# Mutating a nanobody against an Activator of Hsp90 ATPase 1 family protein

Our target, an Activator of Hsp90 ATPase 1 family protein from Cyanobacteriota, reads: MWGKFQQSELRIEVSADEKKLKDSLLNIEQLEKWFFPLKFQDKRPNQLESGDKFIIKLGLVEVRNEVEIINSNCIRFLLSGGIDGYQEWCWGDEWIQSRLEGVSILPLNFAQTMNLLRLRTFVGAEIGERK

Our starting binder, a nanobody, reads: EVQLVESGGGLVQAGGSLRLSCVASGITIEDDFLAWYRQPPGNERDWVATIYKDHTGYADSVKGRFTVSRDNAKNTLYLQMNSLEPEDTATYYCWDLARYIWGQGTLVTVSS

Predicted complex (target, then binder):
């Protein structure tokens, strides 16, 4: 069975400022708490950097990620394997946006939506940390 | 032996309803990413619906007419299909993403 090209871009409001969203997307320990199904084998409390590579594994399905670009408000992952394409996250005060494009058998819009909702729940549950 | 087995397909008139079942054996599907796909005659398999925990998603062509659900006690995935149209005619497959396991399929034929 062959994958199909898909495009999905979603922007949502969240109860978190820019700094909290940045930490949620760059801090490896935080990523593991909300980003399904990401699990790092060698956990280190480090931030993601350009050029970092990791694998998201769902049983026999693997999606290889390479951090292509990190700037002040965006991060882009190059994807290969189970998804052949890219995912970009951009954020600001009380909003986050994700663009996911590529060839996959996976329903990318569903996966993207689920992870955006998980992120919203994660950052909302930590409201007190900001103060 | 690890198996997914679909049932509930058949011949139905347009506007009718069917409920498909996908019974898992050899594994527990409670926390799995599960999906229904369908393959119309002479065409590729298309995504229909997905369930993971309390999240569901549907292809545009079936939204409002189909409902995916899971009964963990019976280790079974369901697809309730209402307001069926001839374009819904296909072999329907269940899929466990993490285990990369497909069922053998169940044929649904919708006559006009």
């Amino acid at each position: 069975m062959w994958g199909k090209f898909q495009q999905s871009e979603l922007r949502i409001e969240v109860s978190a400022d820019e700094k909290k969203l940045k930490d949620s997307l760059l801090n490896i320990e935080q990523l593991e708490k909300w980003f399904f199904p990401l699990k790092f084998q060698d956990k280190r409390p480090n931030q993601l950097e350009s050029g970092d590579k990791f694998i998201i594994k769902l049983g026999l399905v693997e999606v290889r990620n390479e951090v292509e670009i990190i700037n002040s408000n965006c991060i882009r992952f190059l994807l290969s394997g189970g998804i052949d394409g890219y995912q970009e996250w951009c954020w600001g005060d009380e909003w986050i946006q994700s663009r996911l494009e590529g060839v996959s058998i996976l329903p990318l819009n569903f996966a993207q939506t689920m992870n955006l909702l998980r992120l919203r729940t994660f950052v909302g549950a930590e409201i007190g940390e900001r103060k | 032996e690890v198996q997914l087995v679909e049932s509930g397909g058949g011949l139905v008139q347009a506007g009718g309803s069917l409920r498909l079942s996908c019974v898992a054996s050899g594994i527990t599907i409670e926390d799995d990413f599960l999906a229904w796909y369908r393959q119309p005659p002479g065409n590729e398999r298309d995504w229909v619906a997905t369930i993971y925990k309390d999240h569901t998603g549907y292809a545009d062509s079936v939204k409002g007419r189909f409902t995916v659900s899971r009964d963990n006690a019976k280790n079974t995935l369901y697809l309730q299909m209402n307001s069926l149209e001839p374009e819904d005619t296909a072999t329907y497959y269940c899929w466990d993403l993490a285990r990369y396991i497909w069922g053998q399929g169940t044929l649904v034929t919708v006559s006009s």

The site is largely hydrophobic. The binder's CDR2 loop meets target Phe36, Phe110 and Met114, while CDR3 covers target Leu58, Leu60, Val61 and Leu106. The framework reaches target Lys4, Ile105 and Pro107.

Numbering is sequential along each chain, not by an antibody scheme. Every structure and outcome here is computed rather than measured.

## Gly57 to Pro

We begin with binder Gly57 to Pro, in CDR2, where glycine just grazes target Phe110. For this binder, the mutation is predicted to hinder binding severely. No reliable pose emerges; perhaps the backbone needs glycine's flexibility, or there is little room.

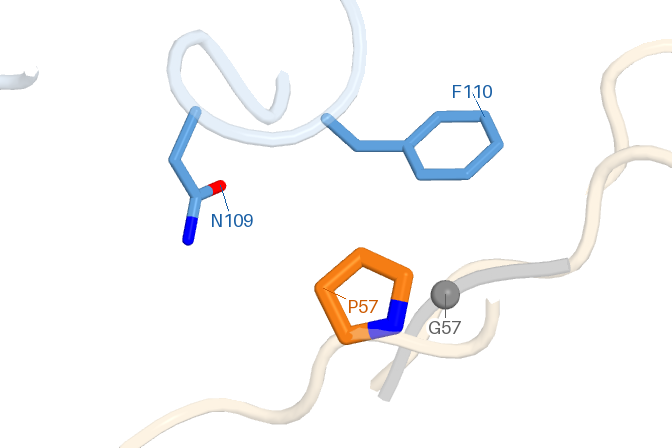
Gly57 to Pro beside target Asn109 and Phe110, with the old residue gray, the new one orange and the target's residues blue. Each close-up shows one of several predicted models, with close polar atoms joined by dashes; the text goes by what most predictions agree on, which may be fewer bonds.

## Thr50 to Val and Tyr52 to Gln

This step pairs binder Thr50 to Val with Tyr52 to Gln. Both original residues touch target Phe110, and the tyrosine also reaches Phe36 and Met114. Following these mutations, predicted binding is reduced. The pose is uncertain. Losing the aromatic ring may matter, but we cannot separate the two effects.

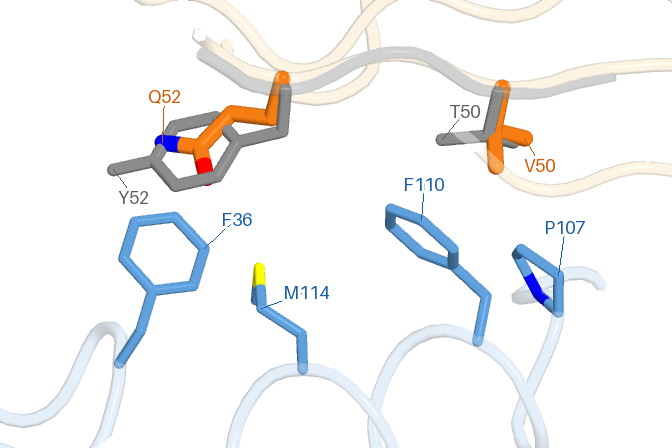
Thr50 to Val and Tyr52 to Gln, overlaid on the earlier pose, with target Phe36, Pro107, Phe110 and Met114.

## Leu97 to Arg

In CDR3, binder Leu97 rests against target Leu58 and Leu106. Modeling suggests that, upon mutating Leu97 to Arg, the binder loses much of its affinity. It cannot be placed confidently, plausibly because a charge is costly to bury between leucines.

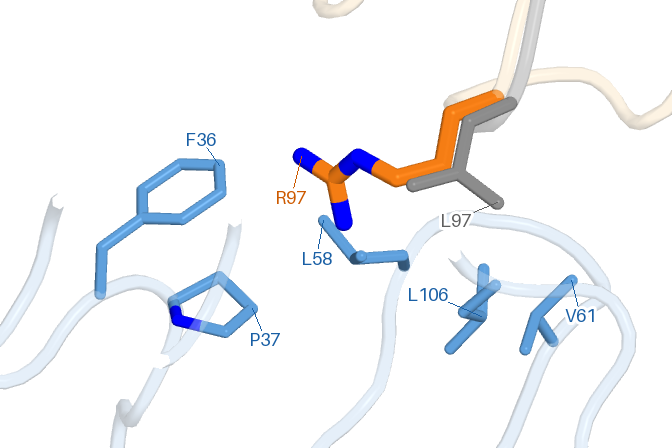
Leu97 to Arg, overlaid on the earlier pose, near target Leu58, Val61 and Leu106.

## Tyr52 to Arg

Binder Tyr52 to Arg replaces the ring lying against target Phe36, Phe110 and Met114. The mutation makes predicted binding far weaker. There is no dependable structure, but this greasy patch probably prefers a neutral ring to a flexible, charged chain.

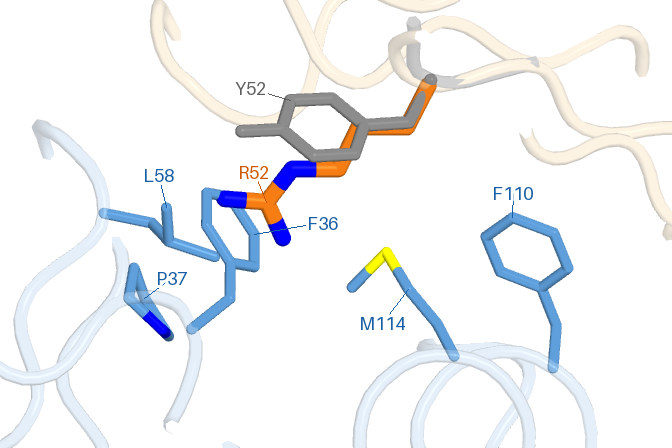
Tyr52 to Arg, superimposed on the earlier pose, near target Phe36, Phe110 and Met114.

## Tyr100 to Lys

Binder Tyr100 to Lys changes the CDR3 residue covering target Leu60 and Val61. For this binder, the change is expected to hinder binding greatly. The pose is unresolved; lysine presumably lacks the broad nonpolar face that suits those neighbors.

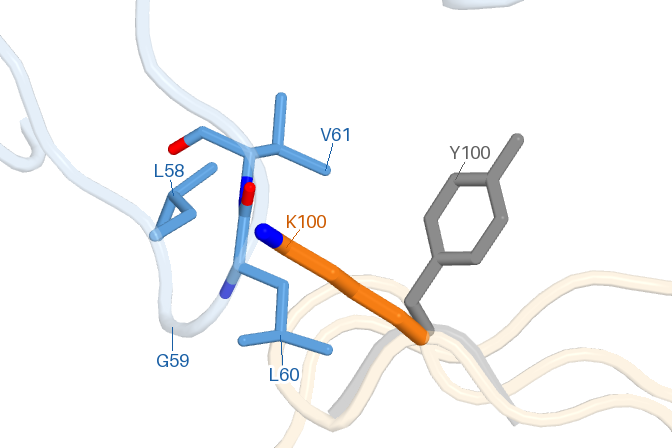
Tyr100 to Lys, overlaid on the earlier pose, with target Leu58, Gly59, Leu60 and Val61.

## Gly57 to Val and Leu97 to Ile

Now binder Gly57 to Val, at the edge of target Phe110, accompanies Leu97 to Ile, against target Leu58 and Leu106. Following the pair, computed binding is reduced. Both add branching near the backbone, but without a trustworthy pose or separate tests, neither can take the blame.

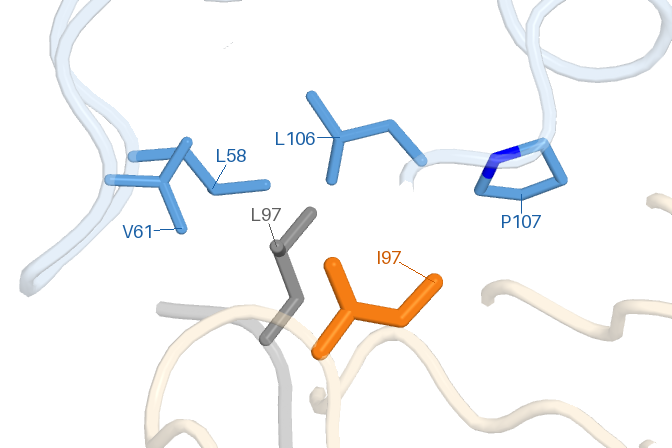
Leu97 to Ile among target Leu58, Val61, Leu106 and Pro107.

## Ala98 to His

Binder Ala98 touches target Leu58, and its backbone hydrogen-bonds to that of target Leu60. Modeling suggests that, with Ala98 to His, the binder retains about the same affinity. Histidine keeps both interactions, though binder Tyr100 loses touch with target Leu60. A backbone bond probably depends little on the side chain. With no gain, the starting sequence remains the best design so far.

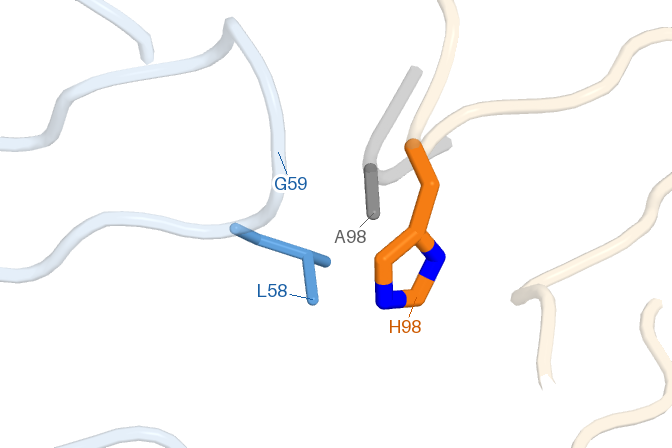
Ala98 to His beside target Leu58 and Gly59.

## Leu97 to Phe

Binder Leu97 to Phe puts a ring where leucine meets target Leu58 and Leu106. This makes modeled binding weaker. The new contacts are uncertain, but since phenylalanine is also hydrophobic, size or shape seems to count.

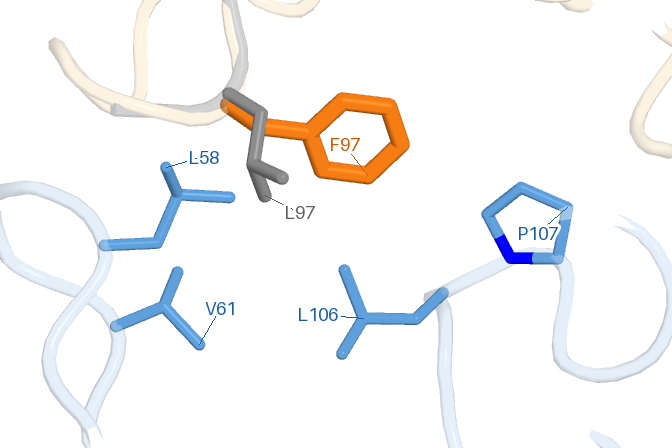
Leu97 to Phe with target Leu58, Val61, Leu106 and Pro107.

## Leu97 to His

Binder Leu97 to His offers those same two target leucines a smaller, polar ring. For this binder, the mutation is predicted to hinder binding sharply. No clear pose results. Histidine and arginine both fare worse than phenylalanine, suggesting that polarity costs more here than bulk.

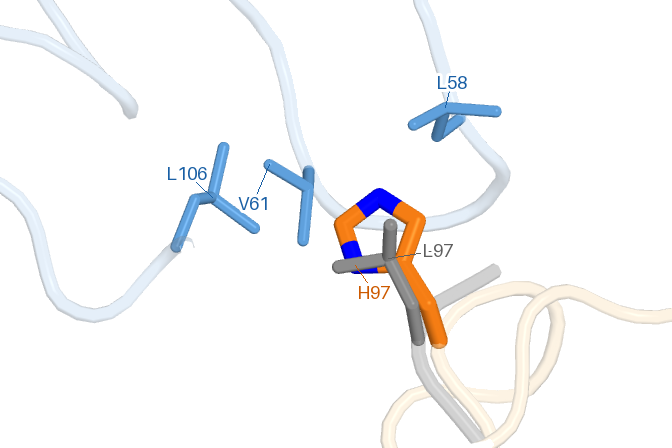
Leu97 to His, superimposed on the earlier pose, with target Leu58, Val61 and Leu106.

## His55 to Phe and Gly57 to Leu

In CDR2, binder His55 to Phe comes with Gly57 to Leu. The histidine lies against target Phe110 and Met114, while the glycine skims Phe110. Following both mutations, predicted binding is greatly reduced. The model settles on no convincing arrangement, and this step alone cannot tell us which is responsible.

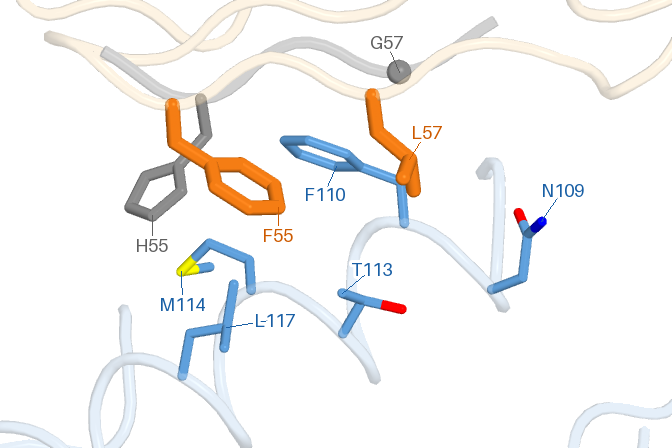
His55 to Phe and Gly57 to Leu near target Asn109, Phe110, Met114 and Leu117.

## His55 to Phe

Next is binder His55 to Phe alone, again facing target Phe110 and Met114. Modeling suggests that the binder gains affinity, and this becomes the best design so far. Phenylalanine keeps both contacts, and its nonpolar ring probably suits them better, although binder Tyr100 slips off target Leu60. By comparison, Gly57 to Leu appears to explain the previous loss.

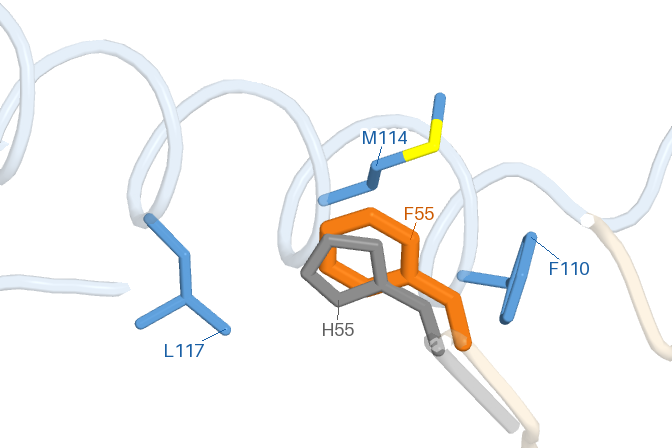
His55 to Phe with target Phe110, Met114 and Leu117.

## Gly57 to Lys

With Phe55 carried forward, binder Gly57 to Lys adds a long, charged chain where glycine brushes target Phe110. It makes computed binding much weaker, leaving no credible pose. Proline, valine, leucine and lysine have now all appeared here in losing variants, consistent with tight space or a backbone shape that favors glycine.

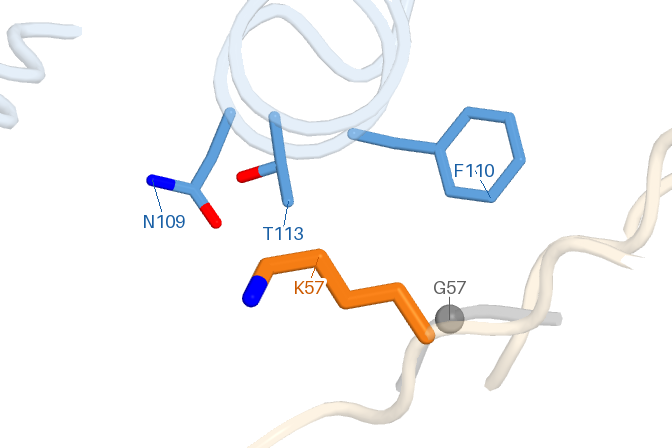
Gly57 to Lys beside target Asn109, Phe110 and Thr113.

## Thr50 to Asp and Tyr100 to Trp

This step combines binder Thr50 to Asp and Tyr100 to Trp. The threonine contacts target Phe110, and the tyrosine now touches target Met1 and Val61. For this binder, the pair is expected to hinder binding badly. Its placement is doubtful. A carboxylate beside target Phe110 could be costly, though neither mutation is tested alone.

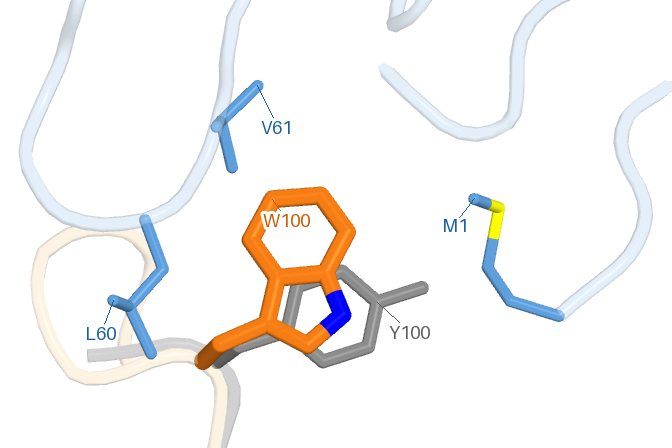
Tyr100 to Trp, overlaid on the earlier pose, with target Met1, Leu60 and Val61.

## Tyr52 to Phe and Arg99 to Thr

Binder Tyr52 to Phe removes a hydroxyl from the ring currently against target Phe36 and Met114, while Arg99 to Thr changes a residue that scarcely reaches target Leu60. Following these mutations, modeled binding is reduced.

The new ring keeps its partners and adds target Phe110, and the threonine stays peripheral. However, binder Phe33 trades target Phe36 and Leu58 for Pro107, and binder Ala98 also loses Leu58. That rearrangement may explain the loss, whichever mutation drives it.

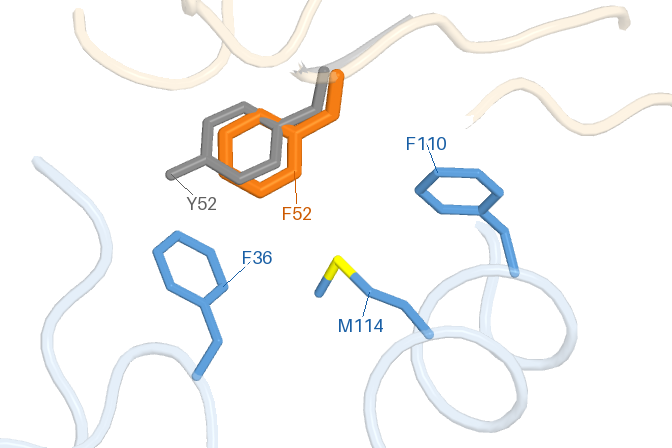
Tyr52 to Phe among target Phe36, Phe110 and Met114.

## Leu97 to Ile and Tyr100 to Trp

Now binder Leu97 to Ile joins Tyr100 to Trp. The leucine contacts target Leu58 and Leu106, and the tyrosine target Met1 and Val61. Modeling suggests that the binder gains a great deal of affinity, so both enter the best design so far.

Isoleucine meets target Pro107 instead, tryptophan keeps only Val61, and binder Trp102 leaves target Ile105. These contacts do not readily explain the gain, and the credit belongs to the pair. Notice that each mutation appeared earlier in a losing combination.

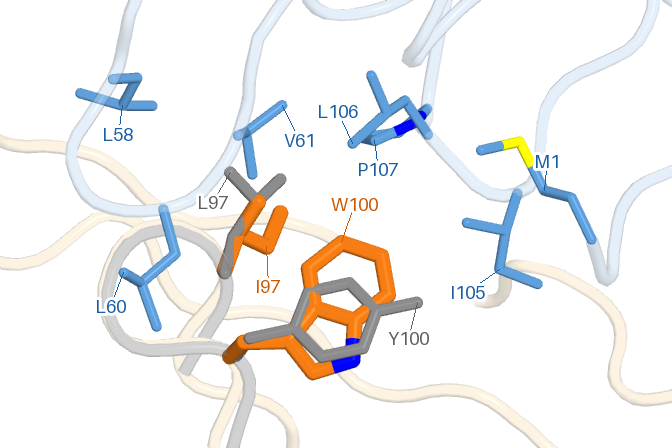
Leu97 to Ile and Tyr100 to Trp near target Met1, Leu58, Val61, Leu106 and Pro107.

## Phe33 to His and Trp95 to Phe

Binder Phe33 to His, in CDR1, accompanies Trp95 to Phe, in CDR3. The original phenylalanine spans target Phe36, Leu58 and Phe110, and the tryptophan covers target Ile105 and Leu106. Together the mutations make predicted binding far weaker, and neither is kept.

Histidine loses Leu58, and the new phenylalanine only grazes Leu106. Binder Trp47, Ile97 and Ala98 also shed contacts, although binder Trp100 picks up target Leu58 and Leu106. The smaller rings probably cover this hydrophobic surface less well.

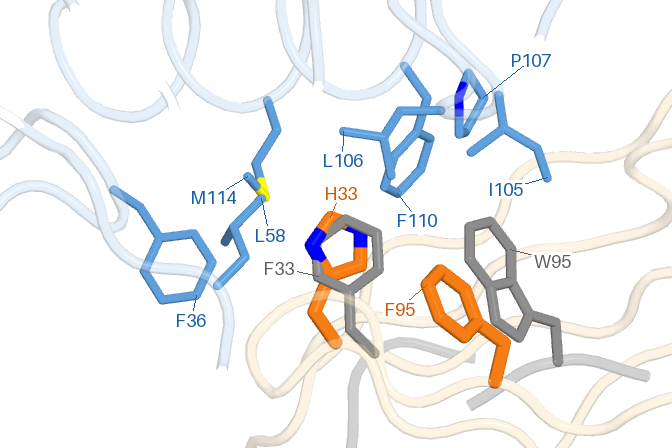
Phe33 to His and Trp95 to Phe near target Phe36, Leu58, Ile105, Leu106 and Phe110.

## What this target wants

The best design overall carries His55 to Phe, Leu97 to Ile and Tyr100 to Trp. It is predicted to bind far better than the start, with a confidently modeled interface.

Its sequence is: EVQLVESGGGLVQAGGSLRLSCVASGITIEDDFLAWYRQPPGNERDWVATIYKDFTGYADSVKGRFTVSRDNAKNTLYLQMNSLEPEDTATYYCWDIARWIWGQGTLVTVSS

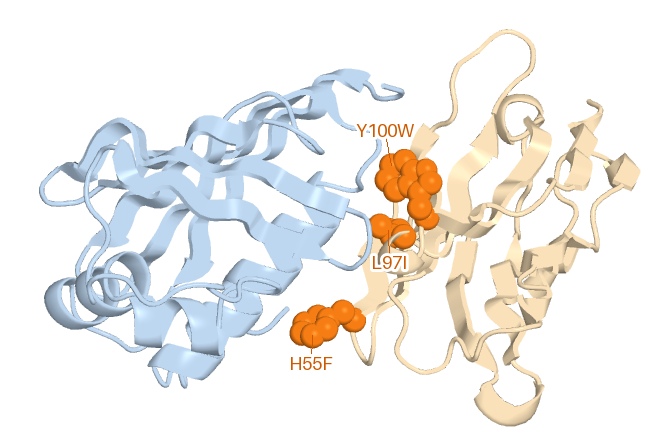
The whole final complex, with the target pale blue, the binder pale orange, and binder Phe55, Ile97 and Trp100 as orange spheres.

The predictions favor aromatic rings around target Phe110: binder Phe33, Trp47, Tyr52 and Phe55, with Phe55 also reaching target Met114 and Leu117. Nearby, they favor keeping binder Thr50 and Gly57. In CDR3, they favor a large ring at 95, and aliphatic Ile97 paired with Trp100. Binder position 98 supplies a backbone hydrogen bond and accepts alanine or histidine.

In the framework, binder Tyr37 hydrogen-bonds to the backbone of target Ile105, and binder Asp46 forms a salt bridge with target Lys4, though no step tests either.

The predictions argue against replacing binder Gly57, putting positive charge at 52, 97 or 100, or placing a ring at 97. More tentatively, since the evidence comes from pairs, they discourage an acid at 50 and smaller rings at 33 and 95.